Researcher: How does a small helical binder cover a greasy patch bordered by charges? The target, an anti-sigma factor antagonist from Balneolales, offers leucines, isoleucine and phenylalanine alongside arginines, polar side chains and an acidic tail.

The target sequence is: MKLDLQQNEDYALLTPHASKLDSTVAPDLKSNIILLGNTFDTGGLIINLENVEFADSSGLSALLLAFRMYRDSGRTLVLCCLQERVQKLLDISQLTNSFIIKERLDEAIEVFTAYESDDDEDADDDDDF

The starting 93-residue minibinder is: SREELKRKADEKTDELIEKYENRFEDEELKEEFRVAMEAAGLGAKHIMIEQGVEYEDEEEFDEKFREARKKAFEKVAKHLNFSEKVKEIVMNN

Here is the predicted structure of the unmutated complex.
């Protein structure tokens, strides 16, 4: 199947091009998830579902594989850009609260860009005041 | 506590998968079973958290979690196709 794969020090980004995550594409998606999870020791994975209009149990199995793999390794999985039917599938399946879901890609990226809040810990307080 | 409930739910789901997955010789059926049981377990965890259930007693937790898994899986099974053998094991355990 066609997909985009990007990675950097902080995360891998996987963007399937398929409009349907079904039995015709789920095996390839799973293979890429397994490859990423075992080959690259990044802090996590973003799956960008912007092109996906529909998913069935095969597609769900791929998402749950990613969930288990990243949970078990202490890494973070983020889903983003869910279209209405895919969001409804997760809602009906009561899985929405088990995934980290962001509306936009930049919000998903922000999960992995550890930023600024830690820098505030520089207490200005040289006790030489 | 809520965190202990979440941990116990995950542990029980993993136990059930390990206990029953080898009843399937086909790797595709094993994966289907893992999906089904994991969806049931995750849905049940959410239901129990929404109901304010806390972990206090393992026997009470196991009973409530089993009932919640059954309800959660019935919803998933209306929208996703699972083989009858997979449904039988998930619904009865």
């Amino acid at each position: 199947m066609k997909l985009d794969l990007q990675q950097n020090e902080d995360y891998a980004l996987l963007t399937p091009h398929a409009s349907k995550l079904d039995s015709t594409v789920a095996p390839d998606l799973k293979s890429n998830i397994i490859l990423l999870g075992n080959t690259f020791d990044t802090g996590g994975l973003i799956i960008n579902l912007e092109n996906v209009e529909f998913a069935d149990s095969s597609g769900l199995s791929a998402l749950l594989l990613a969930f288990r793999m990243y949970r078990d390794s202490g890494r973070t999985l983020v889903l983003c850009c869910l279209q209405e039917r895919v969001q409804k599938l997760l809602d009906i399946s009561q899985l929405t609260n088990s995934f980290i879901i962001k509306e936009r890609l930049d919000e998903a990226i922000e999960v992995f860009t550890a930023y600024e809040s830690d820098d505030d810990e520089d207490a200005d307080d040289d006790d030489d005041f | 506590s809520r965190e202990e409930l979440k941990r116990k739910a995950d542990e029980k789901t993993d136990e059930l998968i390990e206990k029953y997955e080898n009843r399937f010789e086909d790797e595709e059926l094993k994966e289907e079973f893992r999906v089904a049981m994991e969806a049931a377990g995750l849905g049940a965890k959410h239901i129990m958290i929404e109901q304010g259930v806390e972990y206090e007693d393992e026997e009470e937790f196991d009973e409530k979690f089993r009932e919640a898994r059954k309800k959660a899986f019935e919803k998933v099974a209306k929208h996703l196709n699972f083989s009858e053998k997979v449904k039988e094991i998930v619904m009865n355990n």

Modeller: In general, nonpolar surfaces need a close fit, while polar groups need either partners or access to water. Every structure here, and every gain, loss or tie in binding, is a computational estimate rather than a measurement. Each trial mutates the best binder so far, called the reference, and is compared with it.

Researcher: Does K75G hurt or help binding to the target?

Modeller: It is predicted to hurt. The binder's K75, on helix 3, rests against the target's Q94, and with glycine there the binder has no reliable placement. Losing that contact may be the cost in this setting. The starting design remains the reference.

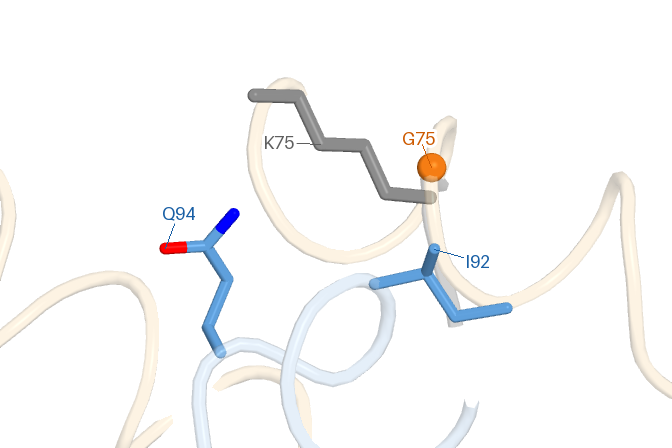
K75G near the target's I92 and Q94, with the old side chain in gray, the new one in orange and target residues in blue. These views use one predicted model apiece and draw its polar contacts as dashes; some don't hold up in repeat predictions, and the text doesn't count them.

Researcher: G43L/H46P: keep or toss, binding-wise?

Modeller: Toss; predicted binding worsens greatly. On binder helix 2, G43 grazes the target's Q94, while H46 lies against the target's N97 and hydrogen-bonds to it. The variant has no dependable pose. Leucine may crowd a tight spot, and proline may both remove the hydrogen bond and disrupt the helix, but their effects cannot be separated.

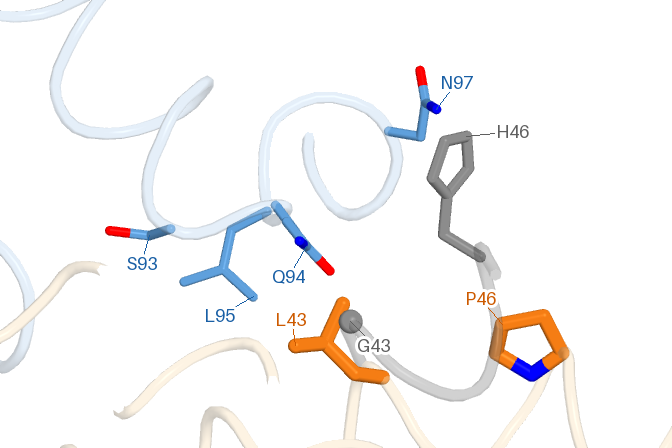
G43L/H46P beside the target's S93, Q94, L95 and N97.

Researcher: Is the E38R/A39F variant worse at binding than the reference?

Modeller: Yes, it is predicted to be far worse. The binder's E38, on helix 2, forms salt bridges with the target's R68 and R71, and its neighbour A39 just reaches the target's L95. No convincing complex emerges after the mutations. Arginine would face like charges and phenylalanine may not fit, so either could be responsible.

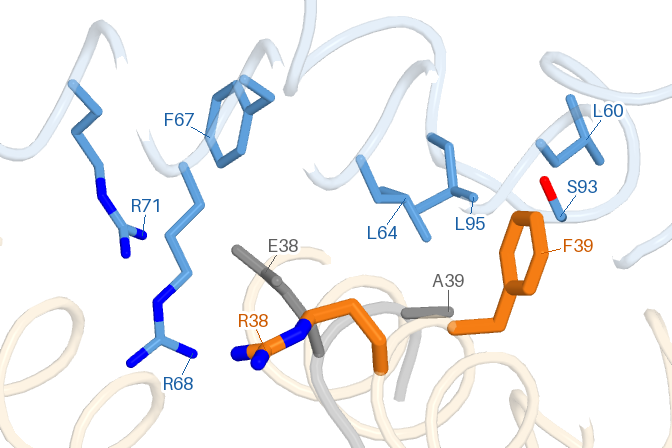
E38R/A39F with target residues including L64, R68, R71 and L95.

Researcher: Rate H79F for its effect on binding.

Modeller: Neutral, most likely, by the prediction, so the reference stands. On binder helix 3, histidine contacts the target's I92, whereas phenylalanine also reaches K88 and L89. Elsewhere, binder D14 loses its salt bridge to target R71, and binder L42 loses contact with target S98. The gains and losses may cancel.

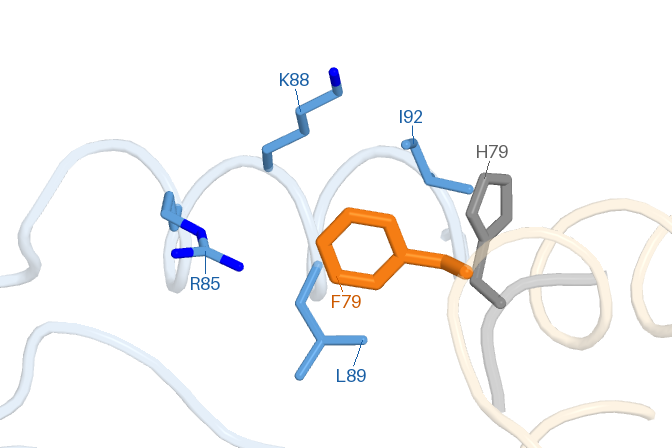
H79F beside the target's R85, K88, L89 and I92.

Researcher: How does V76L change affinity for the target?

Modeller: It probably raises it, as modelled, and becomes the reference. Valine on binder helix 3 contacts the target's S93; the longer leucine also reaches L60, plausibly covering more nonpolar surface. The binder shifts too: its K75 meets target I92, its F82 meets target S57, and its H46 hydrogen bond moves from target N97 to S98. The binder's D14 salt bridge and the contact between its L42 and target S98 disappear.

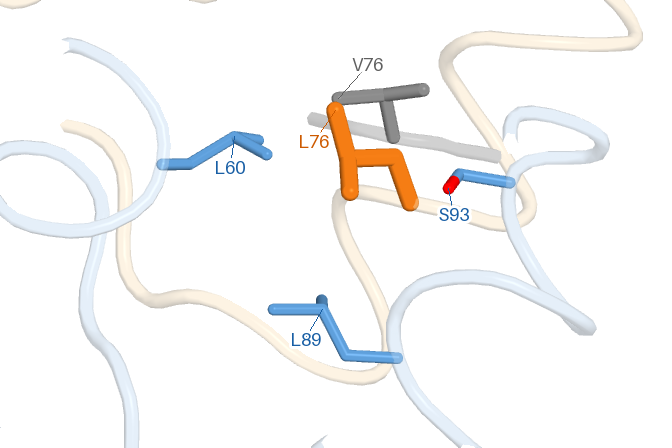
V76L with the target's L60, L89 and S93.

Researcher: What's E38I/L42D/F82L likely to do to binding?

Modeller: It is expected to diminish it sharply, so it is dropped. Binder E38 lies against target L64 and pairs with R68, binder L42 sits on target F67 and L95, and the binder's loop residue F82 touches target S57. The variant cannot be placed with confidence. Burying aspartate against nonpolar residues and removing a salt bridge both look costly, though no mutation is isolated here.

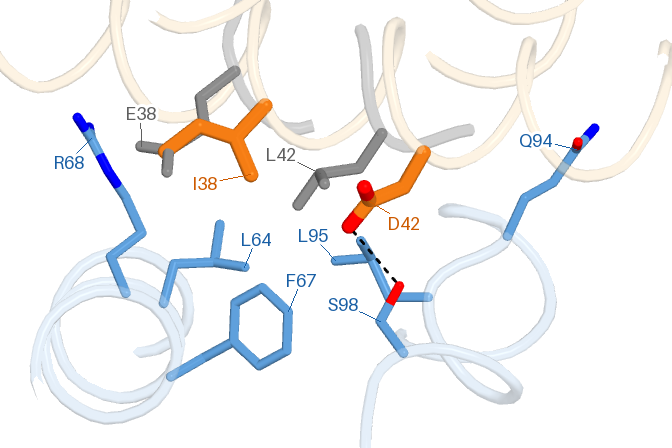
E38I and L42D with target residues including L64, F67, R68 and L95.

Researcher: Say whether E3R/H46S/H79F hurts or helps binding.

Modeller: It helps in the prediction, and all three mutations carry forward. Binder position 3, on helix 1, has no stable target contact before or after. Binder S46 hydrogen-bonds to target N97, replacing histidine's packing there and its bond to S98. Binder F79 adds target L89 to the K88 and I92 contacts that histidine makes. H79F alone is neutral in the starting design, so the gain may depend on its companions or on V76L.

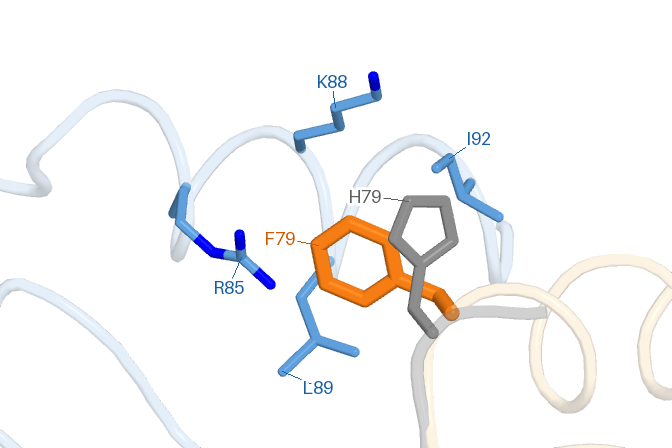
H79F near the target's R85, K88, L89 and I92, with the old binder laid onto the new pose.

Researcher: D10Q: keep or toss?

Modeller: Keep; computed binding improves, making this the reference. Aspartate on binder helix 1 only brushes the target's R71, while glutamine hydrogen-bonds to it. An acid might seem the natural partner for arginine, but glutamine is longer, and its reach may give better geometry.

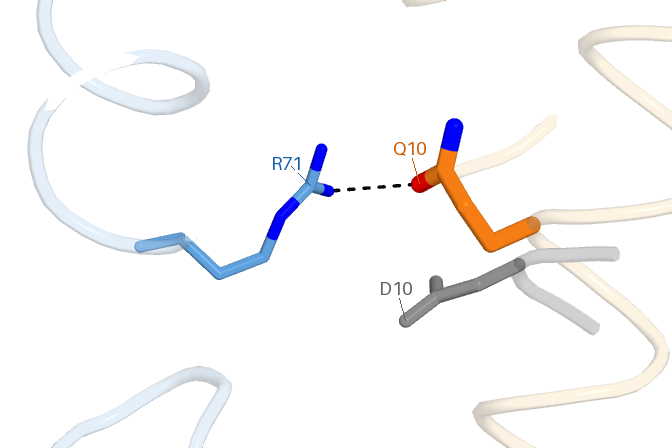
D10Q beside the target's R71.

Researcher: Does the R3Q/K6E/E38M variant bind worse than the reference?

Modeller: Yes, it is modelled as worse and is set aside. Binder position 3 still has no lasting contact. K6E removes a hydrogen bond to the backbone of target D126 and puts an acid near the acidic tail. Binder M38 keeps contact with target L64 and R68 and adds F67, but cannot form the R68 salt bridge. Binder Q10 now merely rests against target R71, and binder E31 loses its hydrogen bond to target S61. The added packing apparently fails to repay these polar losses.

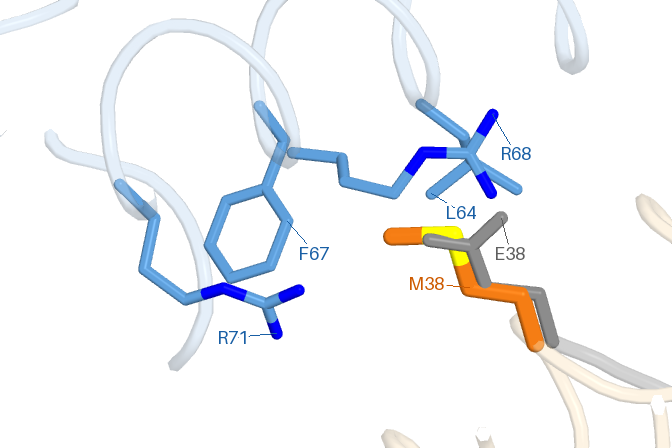
E38M with the target's L64, F67, R68 and R71.

Researcher: How would you rate E50Q for binding?

Modeller: Most likely neutral, as computed. Glutamate on binder helix 2 skims the target's Q94, and glutamine skims both Q94 and N97. Neither engages firmly, which may be why removing the charge matters little. The reference keeps E50.

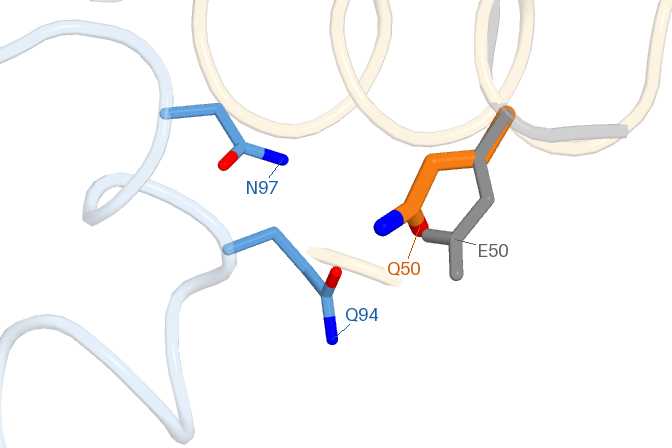
E50Q near the target's Q94 and N97.

Researcher: How does K75G change affinity in the current reference?

Modeller: It probably raises predicted affinity, and it is carried forward. The binder's lysine now lies against target I92. Glycine only grazes I92 and S93, while binder K78 takes up contact with I92. The same mutation hurts the starting design, where lysine meets target Q94 instead, so the shifted pose and altered neighbours may have made this side chain dispensable.

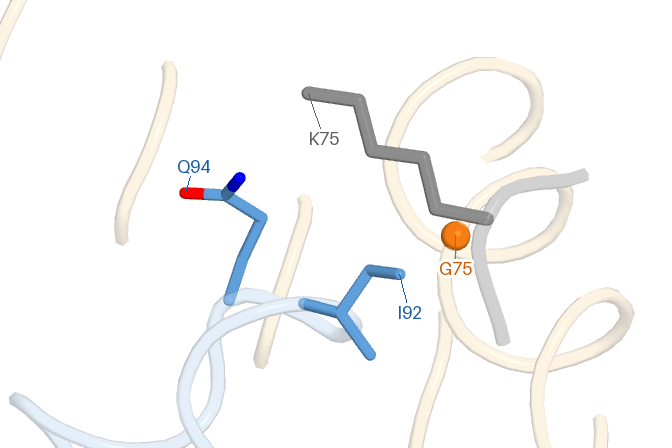
K75G beside the target's I92 and Q94.

Researcher: What's A39G likely to do to binding?

Modeller: Diminish it greatly, the prediction says, so alanine stays. Binder A39 nestles against the target's L95, whereas glycine makes only glancing contact with L64 and L95. Removing the methyl group may leave a gap in the nonpolar interface and make helix 2 less stable.

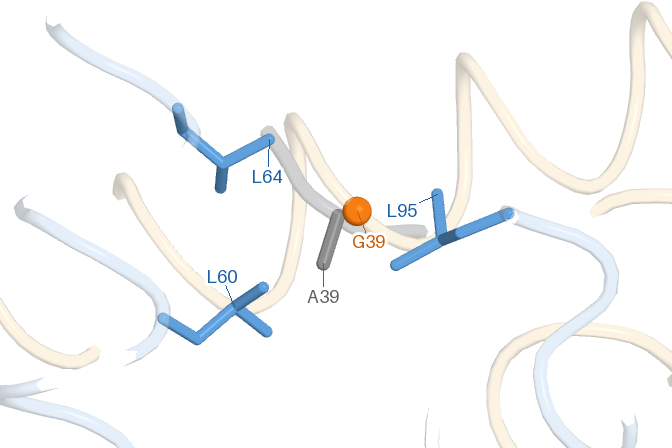
A39G with the target's L60, L64 and L95.

Researcher: Does A44G/K45R hurt or help binding?

Modeller: It is predicted to help, and the pair joins the reference. On binder helix 2, position 44 has no persistent target contact as either residue. K45 has none either, but R45 lightly touches the target's F67, S98 and D124. Arginine may suit the nearby acidic tail, yet such faint contacts do not really explain the gain, and neither mutation can take sole credit.

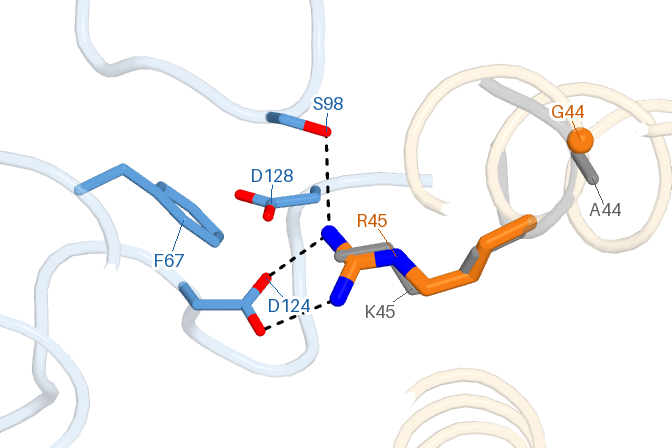
A44G/K45R with the target's F67, S98, D124 and D128.

Researcher: Q10D/S46H/G75I: keep or toss, binding-wise?

Modeller: Toss; modelled binding is far worse. Binder D10 forms a salt bridge with target R71 in place of glutamine's hydrogen bond and packing. Binder S46, by now bonded to the backbone of target Q94, gives way to a histidine that touches Q94 and bonds to N97. Binder I75 contacts target I92. These look reasonable, and binder L42 regains target S98, but the binder's E31, A72 and K78 lose their links to the target's S61, Q94 and I92, respectively. The bulkier residues may disturb the wider fit.

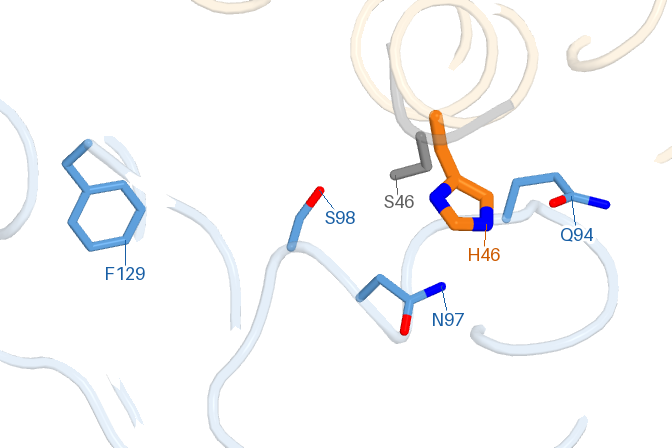
S46H near the target's Q94, N97, S98 and F129.

Researcher: Is R3Q/R45A/E50I worse at binding than the reference?

Modeller: Yes, its predicted binding is weaker, and the reference is unchanged. Binder R3 now brushes target D126, and binder R45 brushes target F67, S98 and D124; their replacements hold no steady contact. E50I trades a faint touch on target Q94 for one on N97. Binder S46 also loses its bond to the Q94 backbone, and binder K78 leaves target I92. Reduced attraction to the acidic tail could contribute.

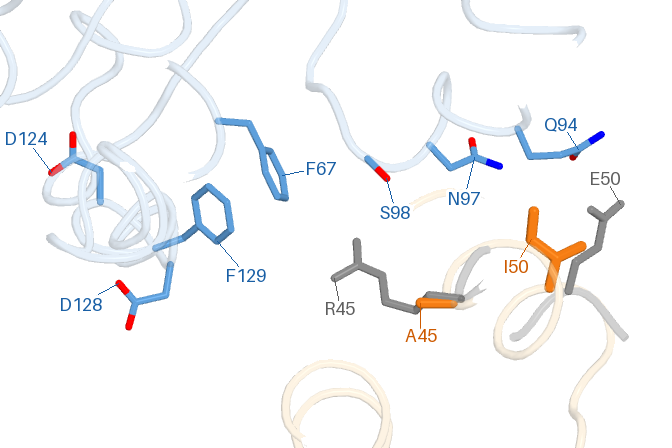
R45A and E50I with target residues including F67, Q94, N97 and D124.

Researcher: Rate A39D/I47T/E50D for its effect on binding.

Modeller: Most likely very harmful, by the prediction, so it is not kept. Binder A39 sits lightly against the target's L60, L64 and L95, while binder I47 rests on target Q94 and binder E50 just reaches it. The variant finds no trustworthy pose. A charge among leucines is a plausible cause, although shortening the other two side chains may also matter.

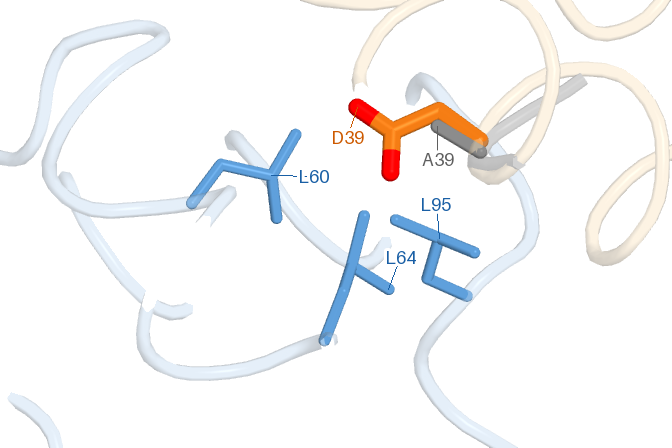
A39D near the target's L60, L64 and L95, with the variant laid onto the earlier design's pose.

Researcher: Which design is best overall?

Modeller: The one carrying E3R/D10Q/A44G/K45R/H46S/K75G/V76L/H79F. It is predicted to bind far better than the start, with a confidently modelled interface.

Its sequence is: SRRELKRKAQEKTDELIEKYENRFEDEELKEEFRVAMEAAGLGGRSIMIEQGVEYEDEEEFDEKFREARKKAFEGLAKFLNFSEKVKEIVMNN

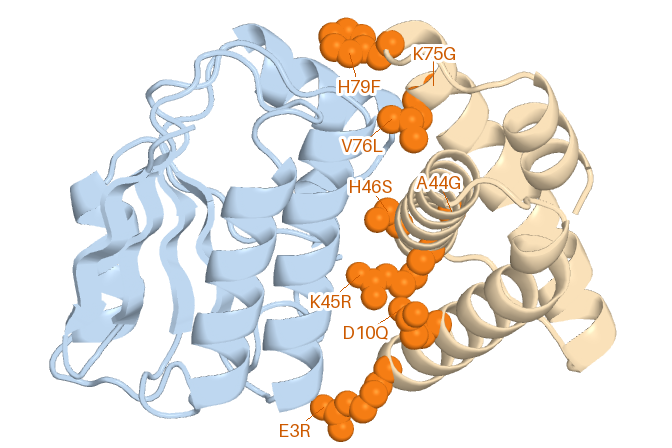
The whole final complex, with the target in pale blue, the binder in pale orange and side chains that differ from the start as orange spheres.

Researcher: What does this target want from a binder?

Modeller: The predictions favor a closely fitted nonpolar centre. Binder V35 and L76 cover target L60, binder L42 meets target F67 and L95, and binder F79 lies across target K88, L89 and I92. The binder's loop residues L80 and F82 extend that surface around target S57. Alanine is favored at binder position 39, where even losing a methyl group is costly.

Around that centre, they favor well-placed polar partners: binder E38 for target R68, binder Q10 for target R71, binder E31 for target K30 and S61, and a small binder S46 for the backbone of target Q94. Basic binder residues such as K6 and R45 appear to suit the acidic tail. Glycine at binder position 75 is favored only in the later setting, where K78 covers target I92.

They argue against acids at binder positions 39 and 42, bulk at 39 or 43, proline within helix 2, replacing E38, and stripping positive charge from near the target's tail, although each of those warnings rests on mutations made in combination.